Biochemist: The target is an N-acetylmuramoyl-L-alanine amidase from Bacteroidales.

Target sequence: MNTAVAATTKTHHNHQLITHQPKMQTIRKGSRGGDVATLQHALNLIADGIFGPITNEAVRDFQRSHNLAVDGIVGPKTWAALGIGSSPNPRRIDKIILHCSATPEGEDYTVDQIRQMHLARGFTDIGYHWYITRDGKIHKGRDEAKIGAHTTGQNSYSIGVCYCGGCPPRSVKNWANQGKDTRTAEQRAAIIRLCKELKSRYPSATLHGHNEFANKACPSFIVKNDPDLCAL

Starting minibinder sequence: MKFTEDQQKFVDLRKEHPKPIYVPENYSEESVELLNSMAKKKGFDSFADLANSDGAKDALDAVYADLFVDNEDLMDKYVKELKK

Co-folded model of the target and the binder:
């Protein structure tokens, strides 16, 4: 539910929105000048243009209350949080990475159950952005604007999509250590539909499986060999 | 099974700083170096930049994910260590 992600649409408007907005310098304790005075005015300080100890503490208080790094350094992200200068762009997405939940064939798990498994492992939320139950329904995971927790080295610039399954039935000896392509017909259709929508939203993104980046069976098939996915 | 050197450094810094707030001068030089190196691998100039983008809580989660997400046994060990 993060409508602010749409920095791509904002465009607009009124004051300092556009192509010729002033660029604010990165400033810190010891800085002087008009950018410092602008900062001081935004923080309701005396705007003498001298970034001294009082200004430094006010910046640090602002950063703390806005969940920024509390370092006293006013760079583009602190300026944007003050409502001055351009908002940061949404994160760039270069890849869509398919996963399975590594759960036994025939057993369905809700998105909330997967979320609880990830919380128990120390994450702050489900690590995937999208999750697909065995009936083919698509459930939202982590907000697409947030960096995921699904693939070492790839989380920053990717969308993680997980389908429920990927292992043999629980009755199979050592089922948890084996991969099996358990996608239901409904899941296959949902994966295709979702990947097409994501590629429309992120036209430069390429489609991959988790096993391209880690020594794992996940997603328990090879995306490049899949006739419905390899050309997307 | 044992944590790698970087995993152990991350475990140690999270035990020392359990609140998800990033005040760089409160962290050791070694901890800041690890966090910065991980942020650079993610395409940020520093960990402060990552924390400014996503918030400190989510930035720490992102570093945790990069160090641990592909090893379930070590994630379980991490959780147990932090409960001590």
């Amino acid at each position: 539910m993060n409508t602010a992600v749409a920095a791509t649409t904002k465009t607009h408007h009124n004051h300092q929105l556009i192509t010729h907005q002033p660029k604010m310098q990165t400033i810190r304790k010891g800085s002087r000048g008009g950018d410092v005075a602008t900062l001081q005015h935004a923080l309701n300080l005396i705007a003498d243009g001298i970034f001294g100890p009082i200004t430094n503490e006010a910046v640090r208080d602002f950063q703390r209350s806005h969940n920024l790094a509390v370092d006293g350094i006013v760079g583009p992200k602190t300026w944007a949080a003050l409502g001055i200068g351009s908002s940061p762009n949404p994160r760039r997405i270069d890849k869509i990475i398919l996963h399975c939940s590594a759960t036994p064939e025939g057993e369905d798990y809700t998105v909330d159950q997967i979320r609880q498994m990830h919380l128990a492992r120390g994450f702050t939320d489900i690590g995937y952005h999208w999750y697909i139950t065995r009936d083919g329904k698509i459930h939202k995971g982590r907000d697409e604007a947030k960096i995921g927790a699904h693939t070492t080295g790839q989380n920053s610039y990717s969308i993680g999509v997980c389908y429920c399954g990927g292992c043999p039935p629980r009755s199979v000896k050592n089922w948890a250590n084996q991969g099996k392509d358990t996608r239901t017909a409904e899941q296959r259709a949902a994966i295709i539909r979702l990947c097409k929508e994501l590629k429309s939203r992120y036209p430069s993104a390429t489609l991959h499986g988790h096993n391209e980046f880690a020594n794992k069976a996940c997603p328990s098939f090879i995306v490049k060999n899949d006739p419905d996915l390899c050309a997307l | 099974m044992k944590f790698t050197e970087d995993q152990q450094k991350f475990v140690d810094l999270r035990k020392e700083h359990p609140k998800p707030i990033y005040v760089p001068e409160n962290y050791s030089e070694e901890s800041v170096e690890l966090l910065n190196s991980m942020a650079k691998k993610k395409g940020f100039d520093s960990f402060a930049d990552l924390a400014n983008s996503d918030g400190a809580k989510d930035a720490l989660d992102a570093v945790y994910a990069d160090l641990f997400v592909d090893n379930e046994d070590l994630m379980d060990k991490y959780v147990k260590e932090l409960k001590k």

Structural biologist: All structures and binding effects here are computed predictions, not experimental findings.

Biochemist: The first mutation is M75→D, in binder helix 5, where the methionine rests against target R121 and F123. If I drop it from the panel, would I miss a better binder?

Structural biologist: No, drop it; predicted binding declines sharply. The mutant cannot be placed reliably on the target, so its contacts are unknown. Methionine can cover an aromatic ring and the hydrocarbon stem of an arginine, which a short, charged aspartate probably cannot. The starting design remains the running best.

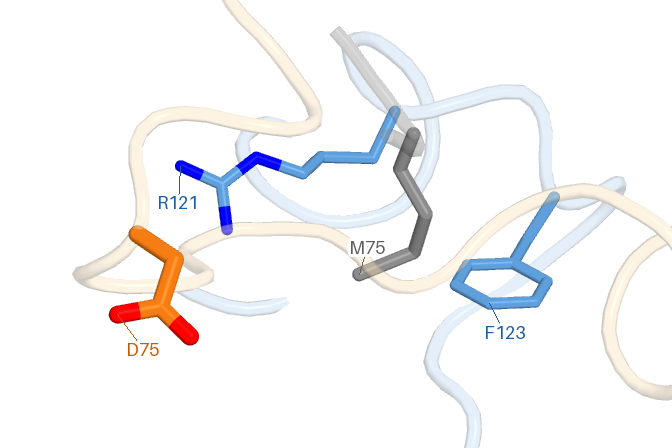
M75→D is overlaid on the earlier design's pose, with the old side chain gray, the new one orange, and target R121 and F123 blue. Here and below, any dashes link polar atoms that lie close in one sampled model; a bond that most other predictions lack is treated as absent in the text.

Biochemist: D66, in binder helix 4, hydrogen-bonds to target N155. How would you classify D66→K: enhancing, neutral or detrimental?

Structural biologist: Strongly detrimental to predicted affinity, and no dependable bound arrangement emerges. Lysine is longer and reverses the charge, so it may fit this polar spot poorly, especially on a target face already rich in basic residues.

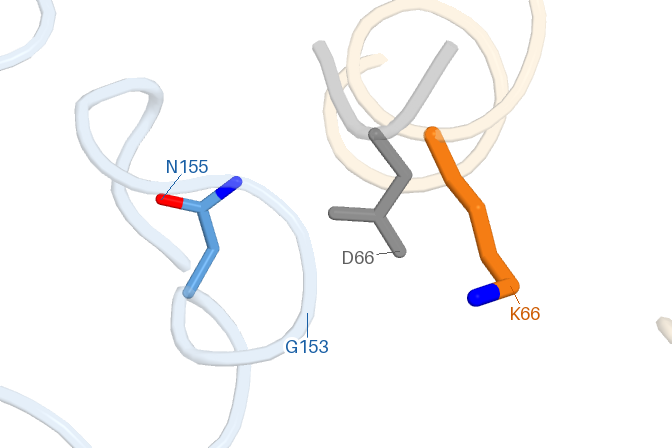
D66→K is superimposed on the earlier design's pose beside target G153 and N155.

Biochemist: D54, in binder helix 3, only grazes target K146 and I147. Would D54→Q be a step backward?

Structural biologist: No, a step forward in predicted binding. Glutamine hydrogen-bonds to the backbone of target A145 and I147 and lies against K146 and I147, while its own backbone bonds to K146. The backbone of binder K57 also gains a hydrogen bond to target N67. Glutamine reaches farther than aspartate and can donate hydrogen bonds as well as accept them, which probably suits this loop's exposed backbone. This mutant becomes the running best.

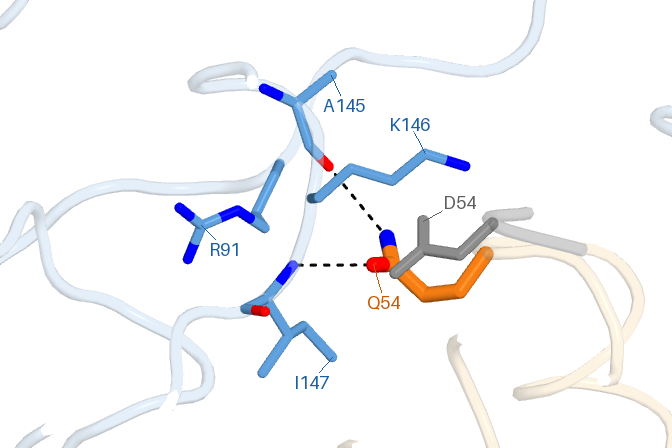
D54→Q is shown with target R91, A145, K146 and I147.

Biochemist: E25, in a binder loop, forms a salt bridge with target R60. Would skipping E25→D mean missing a better binder?

Structural biologist: No, it is predicted to bind about the same. Aspartate keeps the salt bridge, suggesting that this loop can present a carboxylate on either length of side chain. The running best keeps E25.

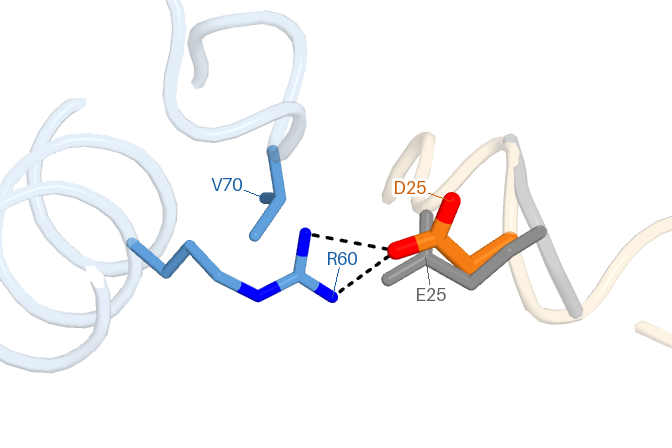
E25→D appears beside target R60 and V70.

Biochemist: Back to binder M75 and its contact with target R121 and F123. Is M75→F enhancing, neutral or detrimental?

Structural biologist: Detrimental, with a large predicted loss. Phenylalanine still touches both residues, and binder D70 gains a salt bridge to target K216. However, target R121 loses its packing with binder Y64 and its salt bridge with binder E72. The rigid ring may disturb neighbors that flexible methionine accommodates. Taken with the aspartate result, this suggests that shape matters here as well as hydrophobicity.

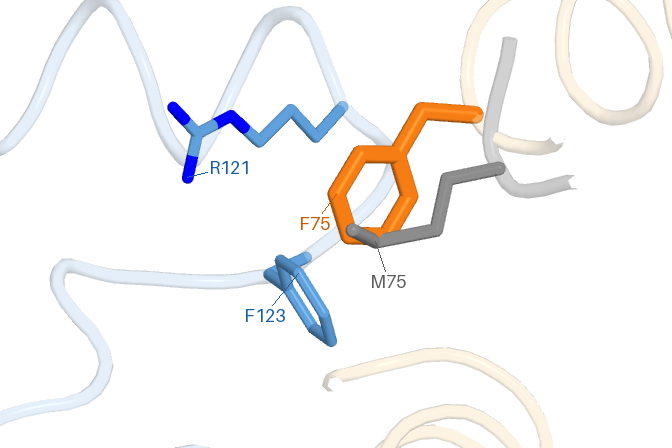
M75→F is drawn with target R121 and F123.

Biochemist: D58, in binder helix 4, lies against target K146 and forms a salt bridge with it. Would D58→R set the binder back?

Structural biologist: Yes, modelled binding worsens greatly. Arginine finds a salt bridge with target D125, but gives up the one with K146 and brings its positive charge close to target R142. The new pairing apparently cannot pay for that loss and the likely repulsion.

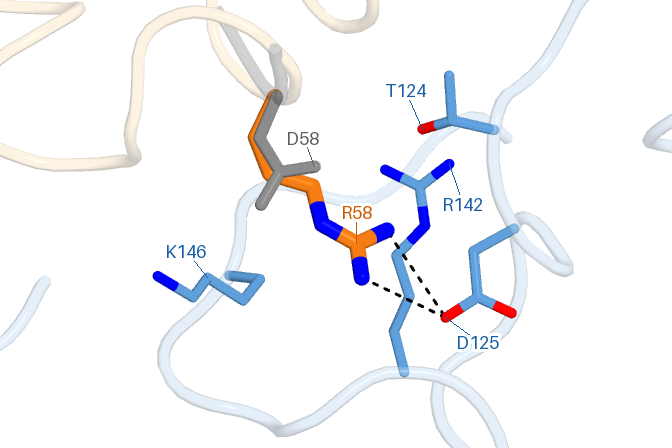
D58→R is shown among target T124, D125, R142 and K146.

Biochemist: Binder Q54 hydrogen-bonds along the target loop from A145 to I147 and nestles against it. Would I lose a better binder by leaving out Q54→L?

Structural biologist: No, leave it out; binding is expected to decline. Leucine touches target I147 but makes none of the hydrogen bonds. Binder F44 also loses its packing with target I147, binder D58 its packing with target K146, and binder K57 its backbone bond to target N67. Since both aspartate and leucine fare worse than glutamine, the advantage probably comes from combining reach with an amide.

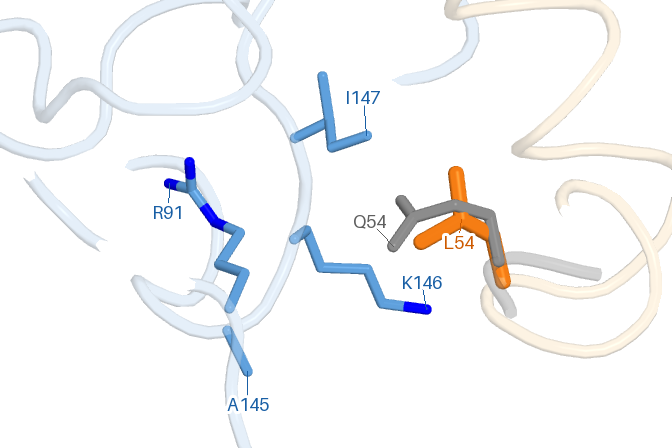
Q54→L appears with target R91, A145, K146 and I147.

Biochemist: V79, in binder helix 5, leans on target R121. How do you classify the effect of V79→D on affinity?

Structural biologist: Severely detrimental, by prediction. An acid next to an arginine sounds attractive, but this aspartate hardly reaches it. Binder Y64 also loses packing with target R121 and G122, and binder K42 with target I147. Binder D70 gains contact with target T152 and a salt bridge to K216, without rescuing the mutant. Position 79 seems to serve as nonpolar cover for the arginine.

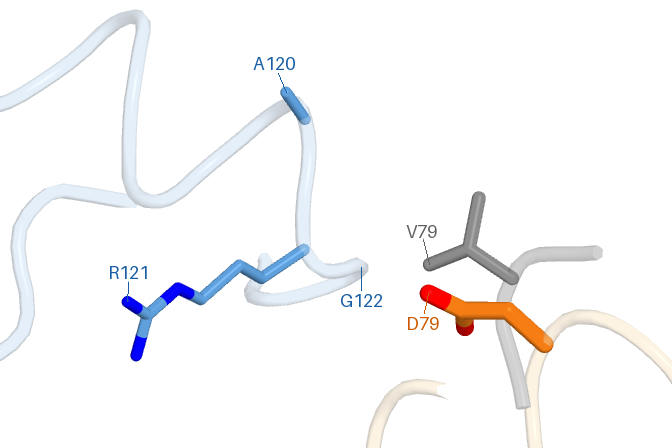
V79→D is drawn beside target A120, R121 and G122.

Biochemist: Y64, in binder helix 4, spreads across target R121, G122 and F123 and hydrogen-bonds to the R121 backbone. Would Y64→D be a step backward?

Structural biologist: Yes, a long one in predicted binding. There is no trustworthy pose from which to read new contacts. Aspartate presumably lacks both the broad ring that covers this patch and the reach to make tyrosine's hydrogen bond.

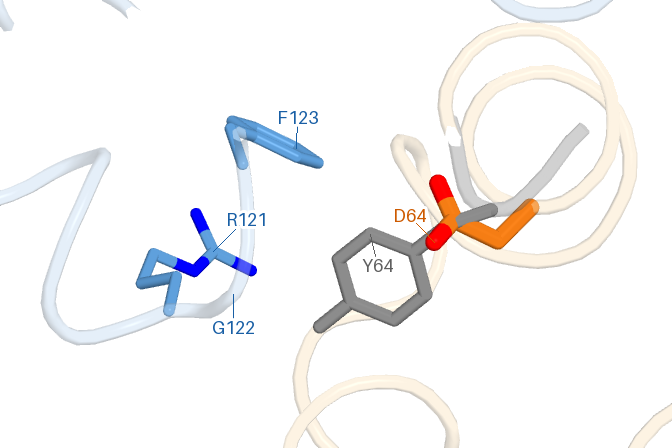
Y64→D is laid onto the earlier design's pose with target R121, G122 and F123.

Biochemist: K42, in binder helix 2, touches target I147, hydrogen-bonds to S156 and bonds through its own backbone to Y157. If I drop K42→L, would I miss a better binder?

Structural biologist: Yes, keep it; it is predicted to bind better. Leucine's only contact is a hydrogen bond from its backbone to target S156. Elsewhere, binder D66 gains a hydrogen bond to the backbone of target G153, and binder D70 settles against target T152. The local contacts don't explain the gain, though removing a positive charge near a basic surface might help. The running best now carries L42 along with Q54.

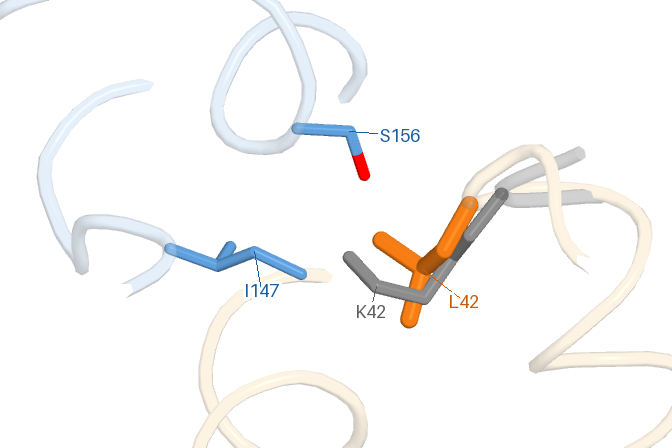
K42→L is shown beside target I147 and S156.

Biochemist: K57, in binder helix 4, rests on target T124. Is K57→R enhancing, neutral or detrimental?

Structural biologist: Neutral for computed affinity. Arginine keeps that contact, and its backbone hydrogen-bonds to target N67, as lysine's does in an earlier design. Either long, basic side chain seems able to do the job, so K57 stays.

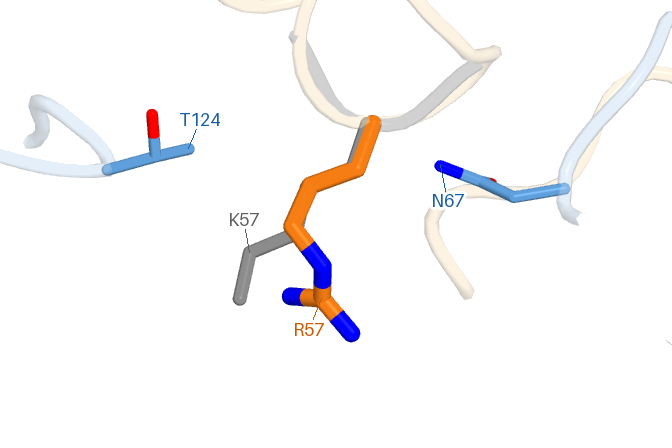
K57→R appears with target N67 and T124.

Biochemist: Returning to binder V79, which sits against target R121, would V79→F be a setback?

Structural biologist: Yes, predicted binding worsens. Phenylalanine contacts target A120 instead of R121. It is still nonpolar, but may be too bulky to sit where valine does. Both replacements tried here weaken the contact with that arginine.

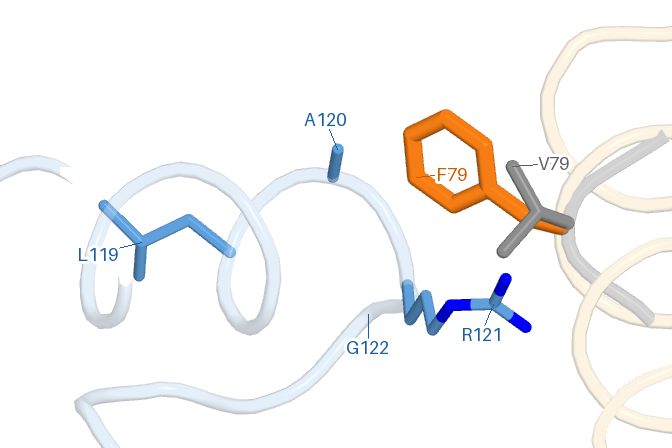
V79→F is drawn with target L119, A120, R121 and G122.

Biochemist: A65, in binder helix 4, tucks against target F123 and A149. Would omitting A65→G cost me a better binder?

Structural biologist: No, omit it; expected binding falls steeply, and the mutant's placement on the target is uncertain. Glycine removes the methyl group that meets those residues and also tends to destabilize helices. Either effect, or both, could be responsible.

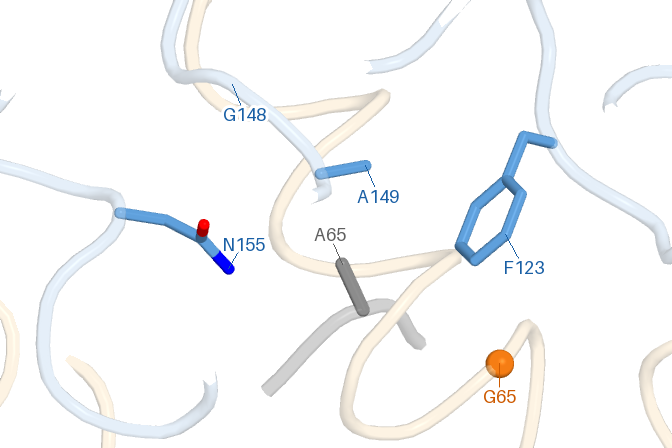
A65→G is overlaid on the earlier design's pose near target F123, G148, A149 and N155.

Biochemist: N52, in binder helix 3, hydrogen-bonds to the backbone of target A69 and touches K77. Where does N52→L fall: enhancing, neutral or detrimental?

Structural biologist: Neutral, as modelled. Leucine makes no consistent target contact. Binder Y22 also loses its contact with target A69 and its backbone bond to V70, and binder V23 comes away from that valine too. That so little changes overall suggests this patch contributes only modestly. The running best keeps N52.

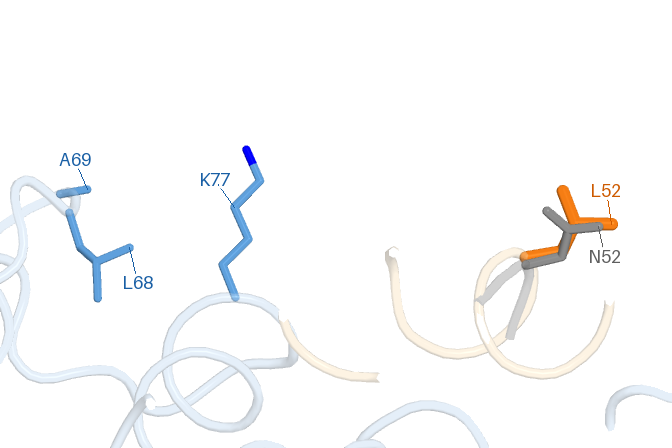
N52→L is shown with target L68, A69 and K77.

Biochemist: V23, in a binder loop, lies against target V70. Would V23→L be a step backward?

Structural biologist: No, more like standing still in predicted binding. Leucine has no lasting contact with the target, binder Y22 lets go of target A69 and V70, and binder E25 loses its salt bridge to target R60. Again, this region seems to bear little of the load. V23 stays.

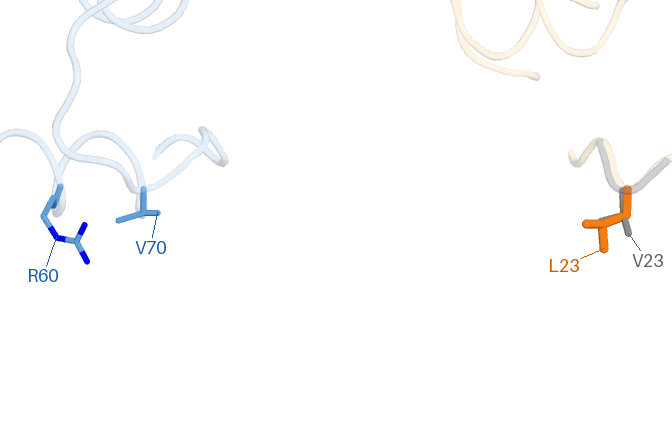
V23→L appears beside target R60 and V70.

Biochemist: Which design is best overall?

Structural biologist: The one carrying D54→Q and K42→L. It is predicted to bind far better than the starting design, and its interface is modelled with confidence.

Final sequence: MKFTEDQQKFVDLRKEHPKPIYVPENYSEESVELLNSMAKKLGFDSFADLANSQGAKDALDAVYADLFVDNEDLMDKYVKELKK

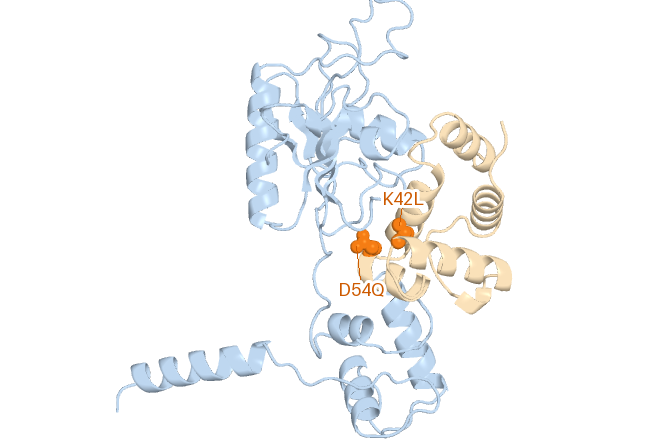
The final complex has the target in pale blue and the binder in pale orange, with the side chains changed by D54→Q and K42→L as orange spheres.

Biochemist: So what does this target want from a binder?

Structural biologist: The predictions favor closely fitted packing around target R121 and F123. On the binder, that means tyrosine's ring and hydroxyl at 64, alanine's methyl at 65, flexible methionine at 75 and compact valine at 79. They also favor acids at binder 58 and 66, facing target K146 and the loop around G153, and a glutamine at 54 that reaches the target backbone at A145 and I147. Leucine is preferred to lysine at binder 42, for uncertain reasons.

Binder D61, E72 and D76 pair with target arginines, while binder V69 and D70 sit by target T152, but none of these is tested by mutation. Binder positions 23, 25, 52 and 57 tolerate the replacements tried, without gain.

The predictions argue against turning the binder's acids at 58 or 66 positive, putting aspartate at 64, 75 or 79, forcing phenylalanine into 75 or 79, trimming 65 to glycine, or trading the amide at 54 for leucine. Even beside a target arginine, a well-fitted nonpolar side chain can be favored over an opposite charge.